Interviewer: What surface does this nanobody cover on its target, a DUF1476 domain-containing protein from Alphaproteobacteria?

Designer: A mostly helical face, where hydrophobic side chains lie among charged ones. All structures and binding changes here are computed predictions, not observations.

Interviewer: The target sequence is: MKTYDNPGKASEKKFVLEAQQEFKAESRRNKKLAVWVGELLGKSEKETKSYVTEVIMADMEEAGDEDVFRKIRADLDAANLDISDTVLRDRMRLLMEEAREEIAAEAGLL

The starting nanobody is: QVQLVESGGGLVQVGGSLRLSCVVSGSDFSRNDVGWYRQAPGKRREMVADILSRGYEIYAGSVKGRFTISRDNAKKTSYLQMNNVKPEDTGVYYCRLSEWPSYWGQGTQVTVSS

Here is the predicted structure of the unmutated complex.
Amino acid sequence: MKTYDNPGKASEKKFVLEAQQEFKAESRRNKKLAVWVGELLGKSEKETKSYVTEVIMADMEEAGDEDVFRKIRADLDAANLDISDTVLRDRMRLLMEEAREEIAAEAGLL
Amino acid sequence: QVQLVESGGGLVQVGGSLRLSCVVSGSDFSRNDVGWYRQAPGKRREMVADILSRGYEIYAGSVKGRFTISRDNAKKTSYLQMNNVKPEDTGVYYCRLSEWPSYWGQGTQVTVSS
């Protein structure tokens, strides 16, 4: 089909777009998570901006969310805050859902 | 505009009780976390309690078992019940609504006297 788009190319484009959206959502989630934890830790606005960078950098060191979870867990423990792993993981999941919705809305995907 | 108004502060005797309220307007309150923070003179603002949008409660170790946070989504209000208060509970108590940057109220003074 001369005007037929390359089906393999179209599938590749869709995969790349979806991966880009997921990456943006993950970065957005890490920012949201860092802001939330920064407030719990009593950080100033300036300190919170620095903390956002720390959390984003932790996520870039290894694949998956476990590096971020370990960093956040350690920081909360050092501050003697009574929050369980279950609550922390639930918060991370909720923020990821919010981030995906925000990224999709910004891209006009609903 | 998002606005947070704290009330219920005042003078309370050691061992006594006090209930703070935070009324929120201009937001979708039910989707946000609401927290209470306090600041004593010369100290950093510290978290006291936070109630997540899904209802989980978080407390600083220094107030656990003495303070209780709650929320009423229909009234867009959070409450902080302070029981068995101690002198170290003295400070300005601020309500926070989760966002970045967070929305904060102007604070309400709590003074614990012996």

Numbering runs sequentially along each chain, without an antibody scheme. Each candidate changes the parent, the best binder so far. The first has serine in place of Ile58, a CDR2 residue resting against the target's Trp36 and Ile83. Is that enhancing, neutral or detrimental?

Designer: Detrimental, by prediction, and no reliable pose emerges. Small, polar serine probably leaves that hydrophobic patch uncovered.

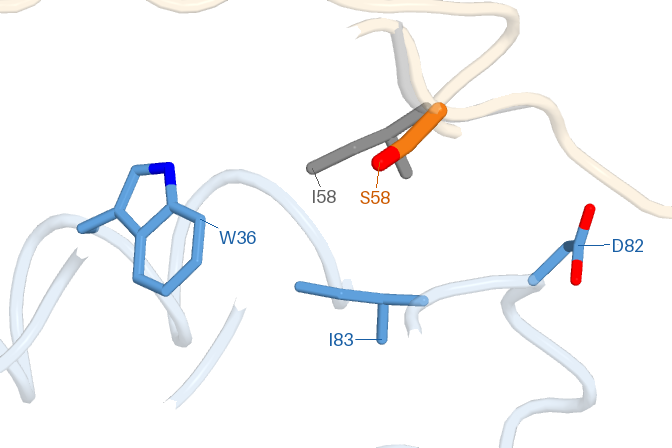
Serine in place of Ile58 near the target's Trp36 and Ile83, with the old side chain gray, the new one orange and target residues blue. The close-ups each come from a single predicted structure, whose polar contacts are dashed; only those that persist from model to model count as bonds in the text.

Interviewer: Next come asparagine in place of Ile58 and tryptophan in place of Leu52, which touches the target's Trp36 and Arg91 from CDR2. Is the pair deleterious?

Designer: Yes, it is predicted to be, with the binder's placement uncertain. Added polarity at 58 or bulk at 52 could be responsible.

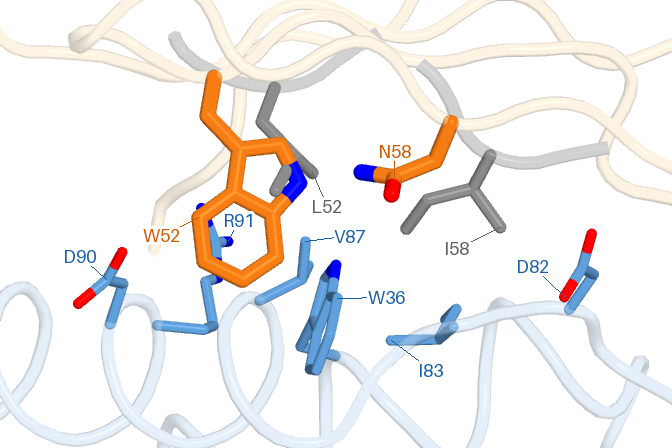
Tryptophan at 52 and asparagine at 58, near the target's Trp36, Ile83 and Arg91.

Interviewer: Arg54 in CDR2 forms salt bridges with the target's Asp90 and Glu97, touches Leu94 and lies near Arg93. How does tyrosine in place of Arg54, with proline in place of Ile58, compare with the parent?

Designer: It probably underperforms, and the model settles on no dependable arrangement. Tyrosine cannot form those salt bridges, and proline may distort the backbone.

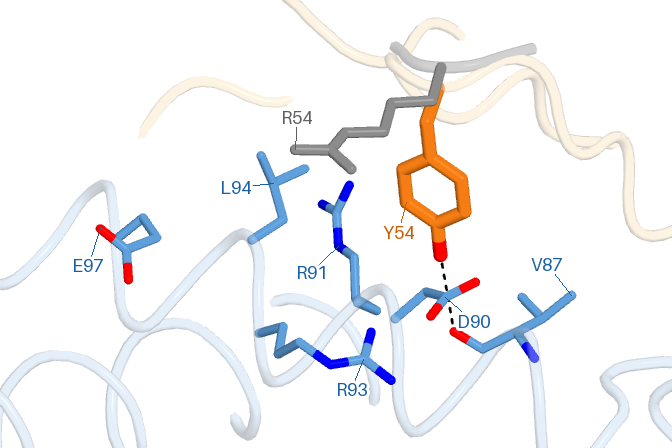
Tyrosine in place of Arg54, near the target's Asp90, Leu94 and Glu97.

Interviewer: Tyr56 in CDR2 lies against the target's Val87 and Asp90. How would you characterise tryptophan in place of Tyr56, with phenylalanine in place of Ile58?

Designer: Impaired binding is predicted, without a trustworthy pose. Both changes are hydrophobic, so perhaps the larger rings crowd this surface.

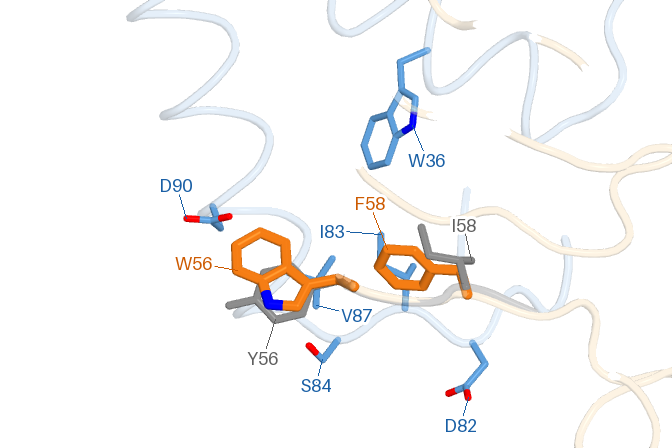
Tryptophan at 56 and phenylalanine at 58, near the target's Trp36, Ile83 and Val87.

Interviewer: Take phenylalanine in place of Leu52, beside the target's Trp36 and Arg91, and glycine in place of Arg54, the partner of its Asp90 and Glu97. The predicted consequence?

Designer: Decline. The docking is uncertain. Glycine gives up the charge pairing and the ring may fit poorly, but their effects cannot be separated.

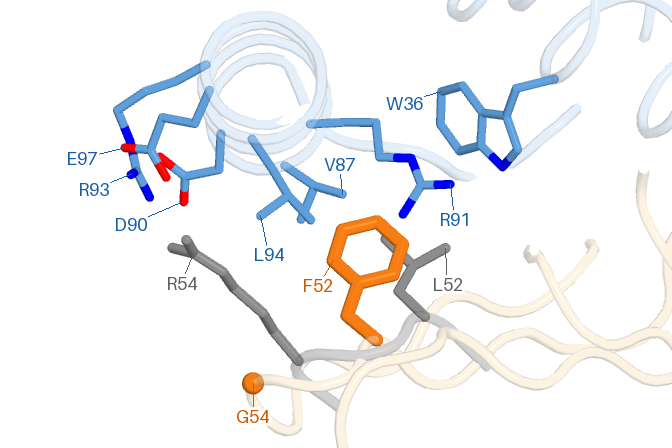
Phenylalanine at 52 and glycine at 54, near the target's Trp36, Asp90, Arg91 and Glu97.

Interviewer: Asp33 in CDR1 hydrogen-bonds to the target's Trp36 and pairs with Arg91, while Asp50 in CDR2 touches the target's Leu40. How do you classify alanine in place of Asp33, tryptophan in place of Asp50 and isoleucine in place of Arg54?

Designer: As detrimental in the model, with no convincing complex. Removing these charges together plausibly costs too much electrostatic attraction.

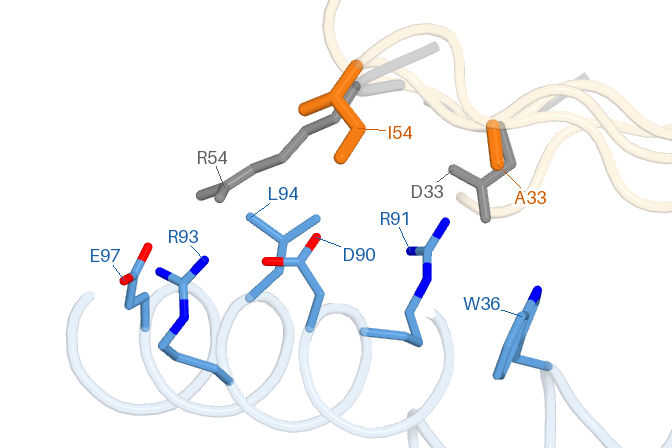
Alanine at 33 and isoleucine at 54, near the target's Trp36, Asp90 and Arg91.

Interviewer: Ser53 in CDR2 only grazes the target's Arg91 and Leu94, and Trp100 in CDR3 meets its Lys31 and Val35. Is arginine in place of Ser53, with tyrosine in place of Trp100, deleterious?

Designer: No, it is predicted to be strongly advantageous, and becomes the parent. Arg53 forms a salt bridge with the target's Glu98, despite lying near Arg91, and Tyr100 keeps the Val35 contact. Asp33 loses its hydrogen bond to Trp36, and Arg54 its bridge to Glu97. The new charge pair may explain the gain, but neither change appears alone.

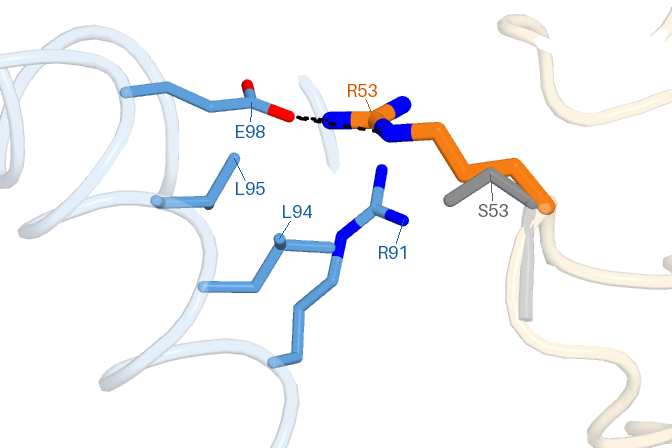
Arginine in place of Ser53, near the target's Arg91, Leu94 and Glu98.

Interviewer: Now evaluate leucine in place of Arg53, arginine in place of Ile58 and phenylalanine in place of Tyr100. The old residues meet the target's Glu98, its Trp36 and Ile83, and its Val35, respectively.

Designer: It probably falls far below the parent, and its position is unresolved. Losing a salt bridge while putting charge on a hydrophobic patch could account for that.

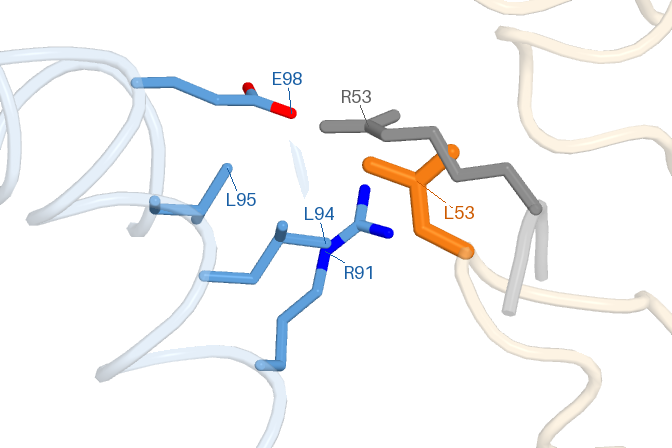
Leucine in place of Arg53, near the target's Leu94 and Glu98.

Interviewer: Tyr59 in CDR2 makes a backbone-to-backbone hydrogen bond with the target's Asp82. What is the outcome of arginine in place of Tyr59?

Designer: Improved binding is predicted, and the change carries forward. The backbone bond survives, and arginine adds a salt bridge to the same aspartate, the likely source of the benefit.

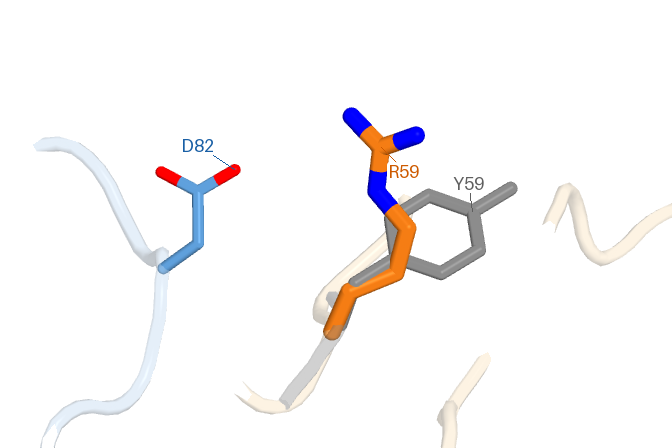
Arginine in place of Tyr59, beside the target's Asp82.

Interviewer: Asp33 still pairs with the target's Arg91. Briefly, what follows from asparagine in place of Asp33?

Designer: A steep predicted decline, with no secure pose. Asparagine has nearly the same shape but no charge, suggesting that this parent depends on the salt bridge.

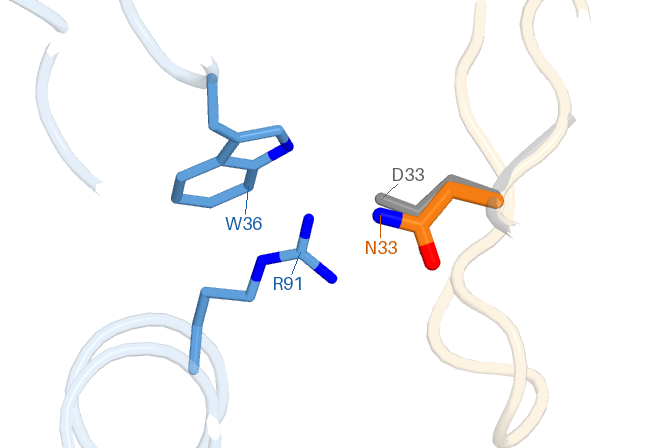
Asparagine in place of Asp33, near the target's Trp36 and Arg91.

Interviewer: Arg54 now pairs with the target's Asp90 and touches Leu94, and Arg96 in CDR3 pairs with the target's Glu39. Where would you put phenylalanine in place of Arg54 plus asparagine in place of Arg96?

Designer: Strongly detrimental, as computed, and the complex is poorly defined. Neutral side chains presumably leave both acidic sites less well matched, though either could dominate.

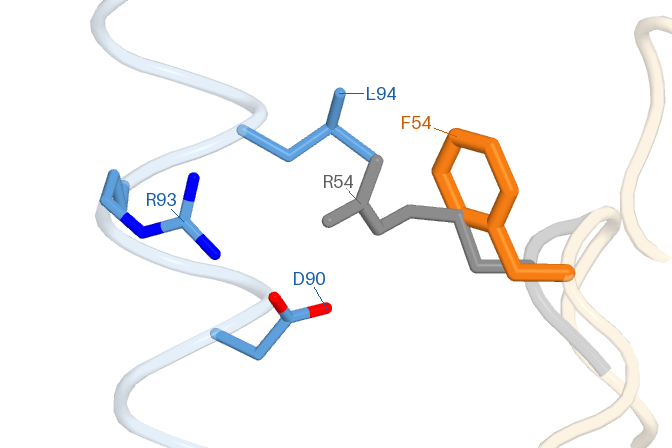
Phenylalanine in place of Arg54, near the target's Asp90, Arg93 and Leu94.

Interviewer: Does isoleucine in place of Asp33, the partner of the target's Arg91, harm binding?

Designer: Yes, severely, according to the prediction, which finds no firm placement. As with asparagine, the likely problem is that nothing replaces the negative charge facing Arg91.

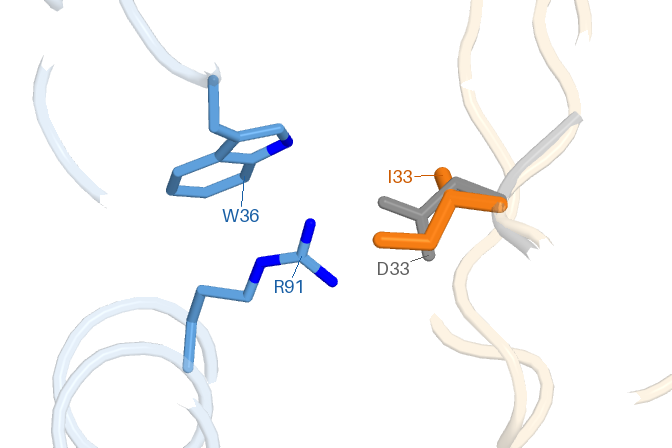
Isoleucine in place of Asp33, near the target's Trp36 and Arg91.

Interviewer: How does phenylalanine in place of Asp33 fare alongside phenylalanine in place of Tyr56? The old residues meet the target's Arg91 and its Val87 and Asp90, respectively.

Designer: It probably does far worse than the parent, with no credible docking. The missing acid could suffice, so this says little about the tyrosine's hydroxyl.

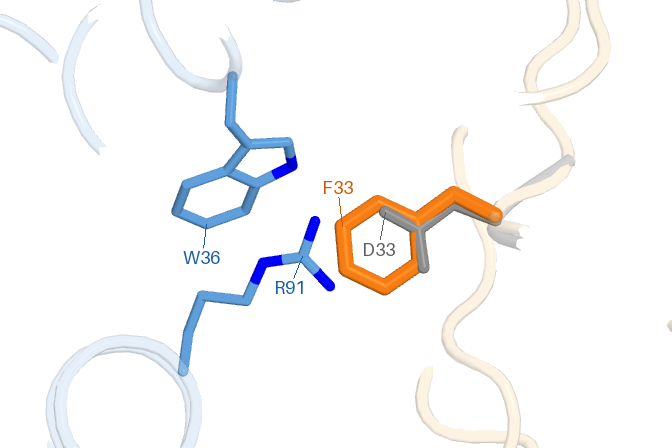
Phenylalanine in place of Asp33, near the target's Trp36 and Arg91.

Interviewer: Leu52 touches the target's Trp36 and Arg91, and Arg53 pairs with its Glu98. Characterise alanine in place of Leu52 with serine in place of Arg53.

Designer: Binding is predicted to be badly impaired, and the pose is doubtful. Both side chains shrink, probably sacrificing hydrophobic contact and a salt bridge together.

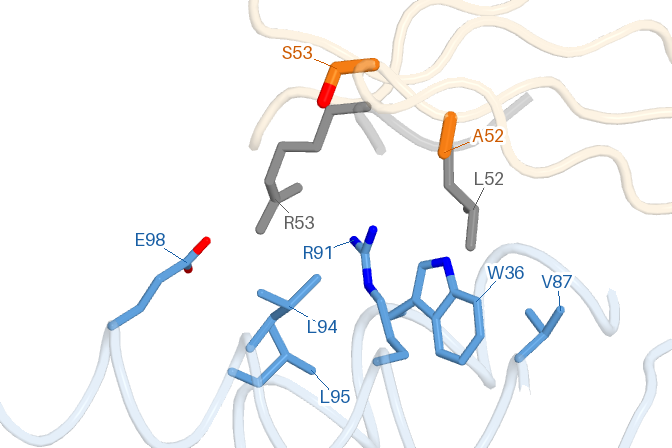
Alanine at 52 and serine at 53, near the target's Trp36, Arg91 and Glu98.

Interviewer: Consider isoleucine in place of Asp33, aspartate in place of Leu52 and leucine in place of Ser98. The first two old residues contact the target's Arg91, with Leu52 also meeting Trp36, while Ser98 in CDR3 just brushes the target's Glu39. Your short verdict?

Designer: Improvement, a large one by prediction, making this the parent. The pose shifts. Asp52 pairs with the target's Arg91 and touches Leu94, despite nearby Asp90. Ile33 lies against Arg91 and Leu94, and the binder's Leu98 covers the target's Val35 and Trp36.

The binder's Asp50 gains a salt bridge to Arg91 and a hydrogen bond to Trp36, and its Tyr37 gains packing against Glu39. Its Met47 leaves the target's Leu81, and Arg53 moves away from Arg91 and Glu98. Isoleucine at 33 scores poorly alone, so it probably works here because other acids take over Arg91.

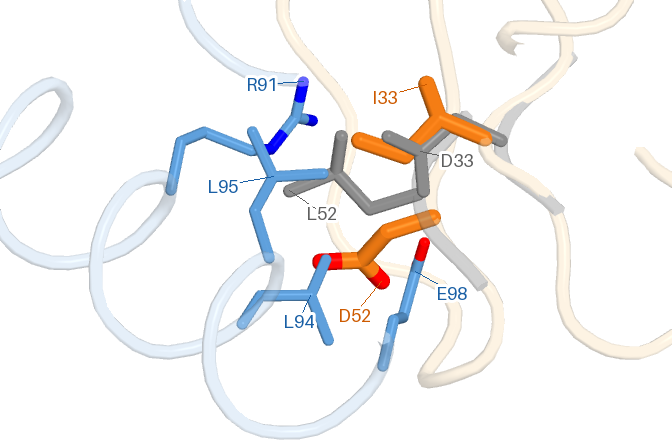
Isoleucine at 33 and aspartate at 52, near the target's Arg91 and Leu94, with the earlier binder laid onto the new pose.

Interviewer: Then classify leucine in place of Asp52, which pairs with the target's Arg91 and touches Leu94.

Designer: Strongly detrimental in the model, with no reliable pose. This reversal isolates Asp52: with isoleucine at 33, the design appears to need that charge, even though Asp50 remains.

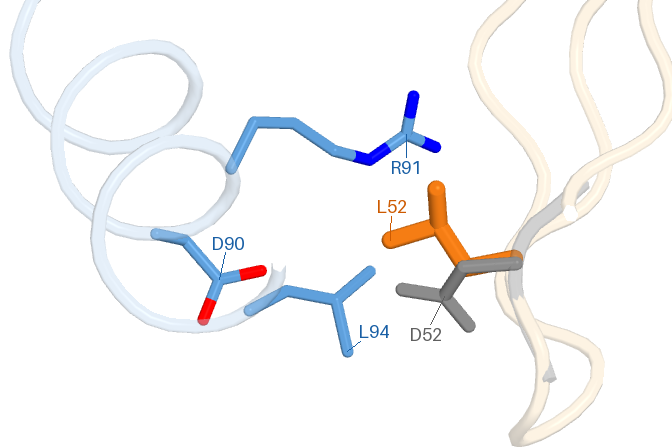
Leucine in place of Asp52, near the target's Asp90, Arg91 and Leu94.

Interviewer: Is tyrosine in place of Asp52, with histidine in place of Leu98, deleterious? The old residues meet the target's Arg91 and its Val35 and Trp36, respectively.

Designer: Yes, the predicted loss is large and the arrangement uncertain. Removing the acid may be enough, although the more polar histidine could also suit the hydrophobic patch poorly.

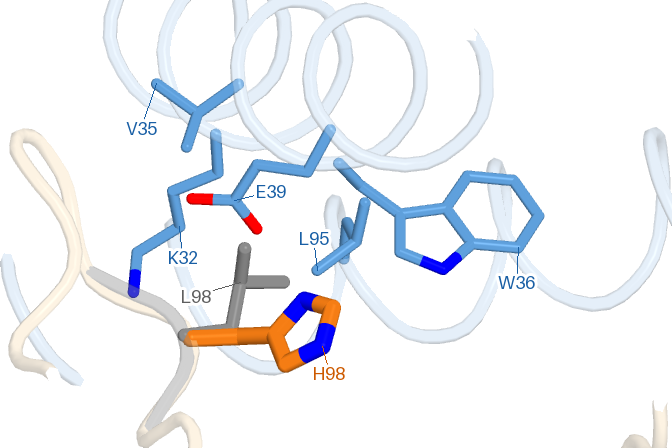
Histidine in place of Leu98, near the target's Val35 and Trp36.

Interviewer: Ile58 now touches the target's Trp36, Val87 and Arg91. How does leucine in place of Ile58 compare?

Designer: It probably matches the parent, which stays. Leucine meets the target's Ile83 and Val87 instead, and the binder's Tyr56 loses a backbone hydrogen bond to Arg91. A similarly sized aliphatic side chain seems to be tolerated.

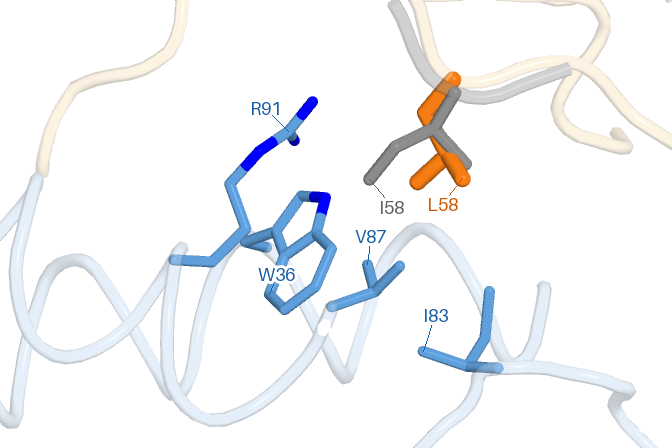
Leucine in place of Ile58, near the target's Trp36, Ile83, Val87 and Arg91.

Interviewer: Which design comes out best overall?

Designer: The one carrying Ile33, Asp52, Arg53, Arg59, Leu98 and Tyr100. It is predicted to bind far better than the start, with a confidently modelled interface.

Its sequence is: QVQLVESGGGLVQVGGSLRLSCVVSGSDFSRNIVGWYRQAPGKRREMVADIDRRGYEIRAGSVKGRFTISRDNAKKTSYLQMNNVKPEDTGVYYCRLLEYPSYWGQGTQVTVSS

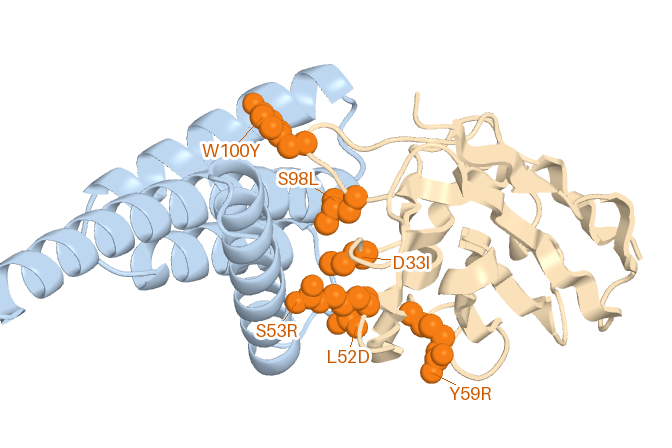
The final complex, with the target pale blue, the binder pale orange and side chains that differ from the start as orange spheres.

Interviewer: So what does this target want from a binder?

Designer: The predictions favor negative charge facing the target's Arg91, supplied finally by the binder's Asp50 and Asp52. They favor aliphatic side chains nearby: binder Ile33 against Leu94, Leu98 over Val35 and Trp36, and isoleucine or leucine at 58 by Val87. The binder's Tyr100 adds aromatic contact with the target's Lys31, Val35 and Val52.

Arginines suit the surrounding acids. In the final model, binder Arg31 pairs with Glu101, Arg53 with Glu97 and Glu101, Arg44 with Glu47, and Arg96 with Glu39. Arg59 helps when introduced, but its bridge to the target's Asp82 is absent from the final pose.

The predictions argue against serine at binder position 58 and, less certainly, since they come with other changes, against other polar residues there or large rings at 52 and 58. Above all, they disfavor removing an acid that faces the target's Arg91 without supplying another.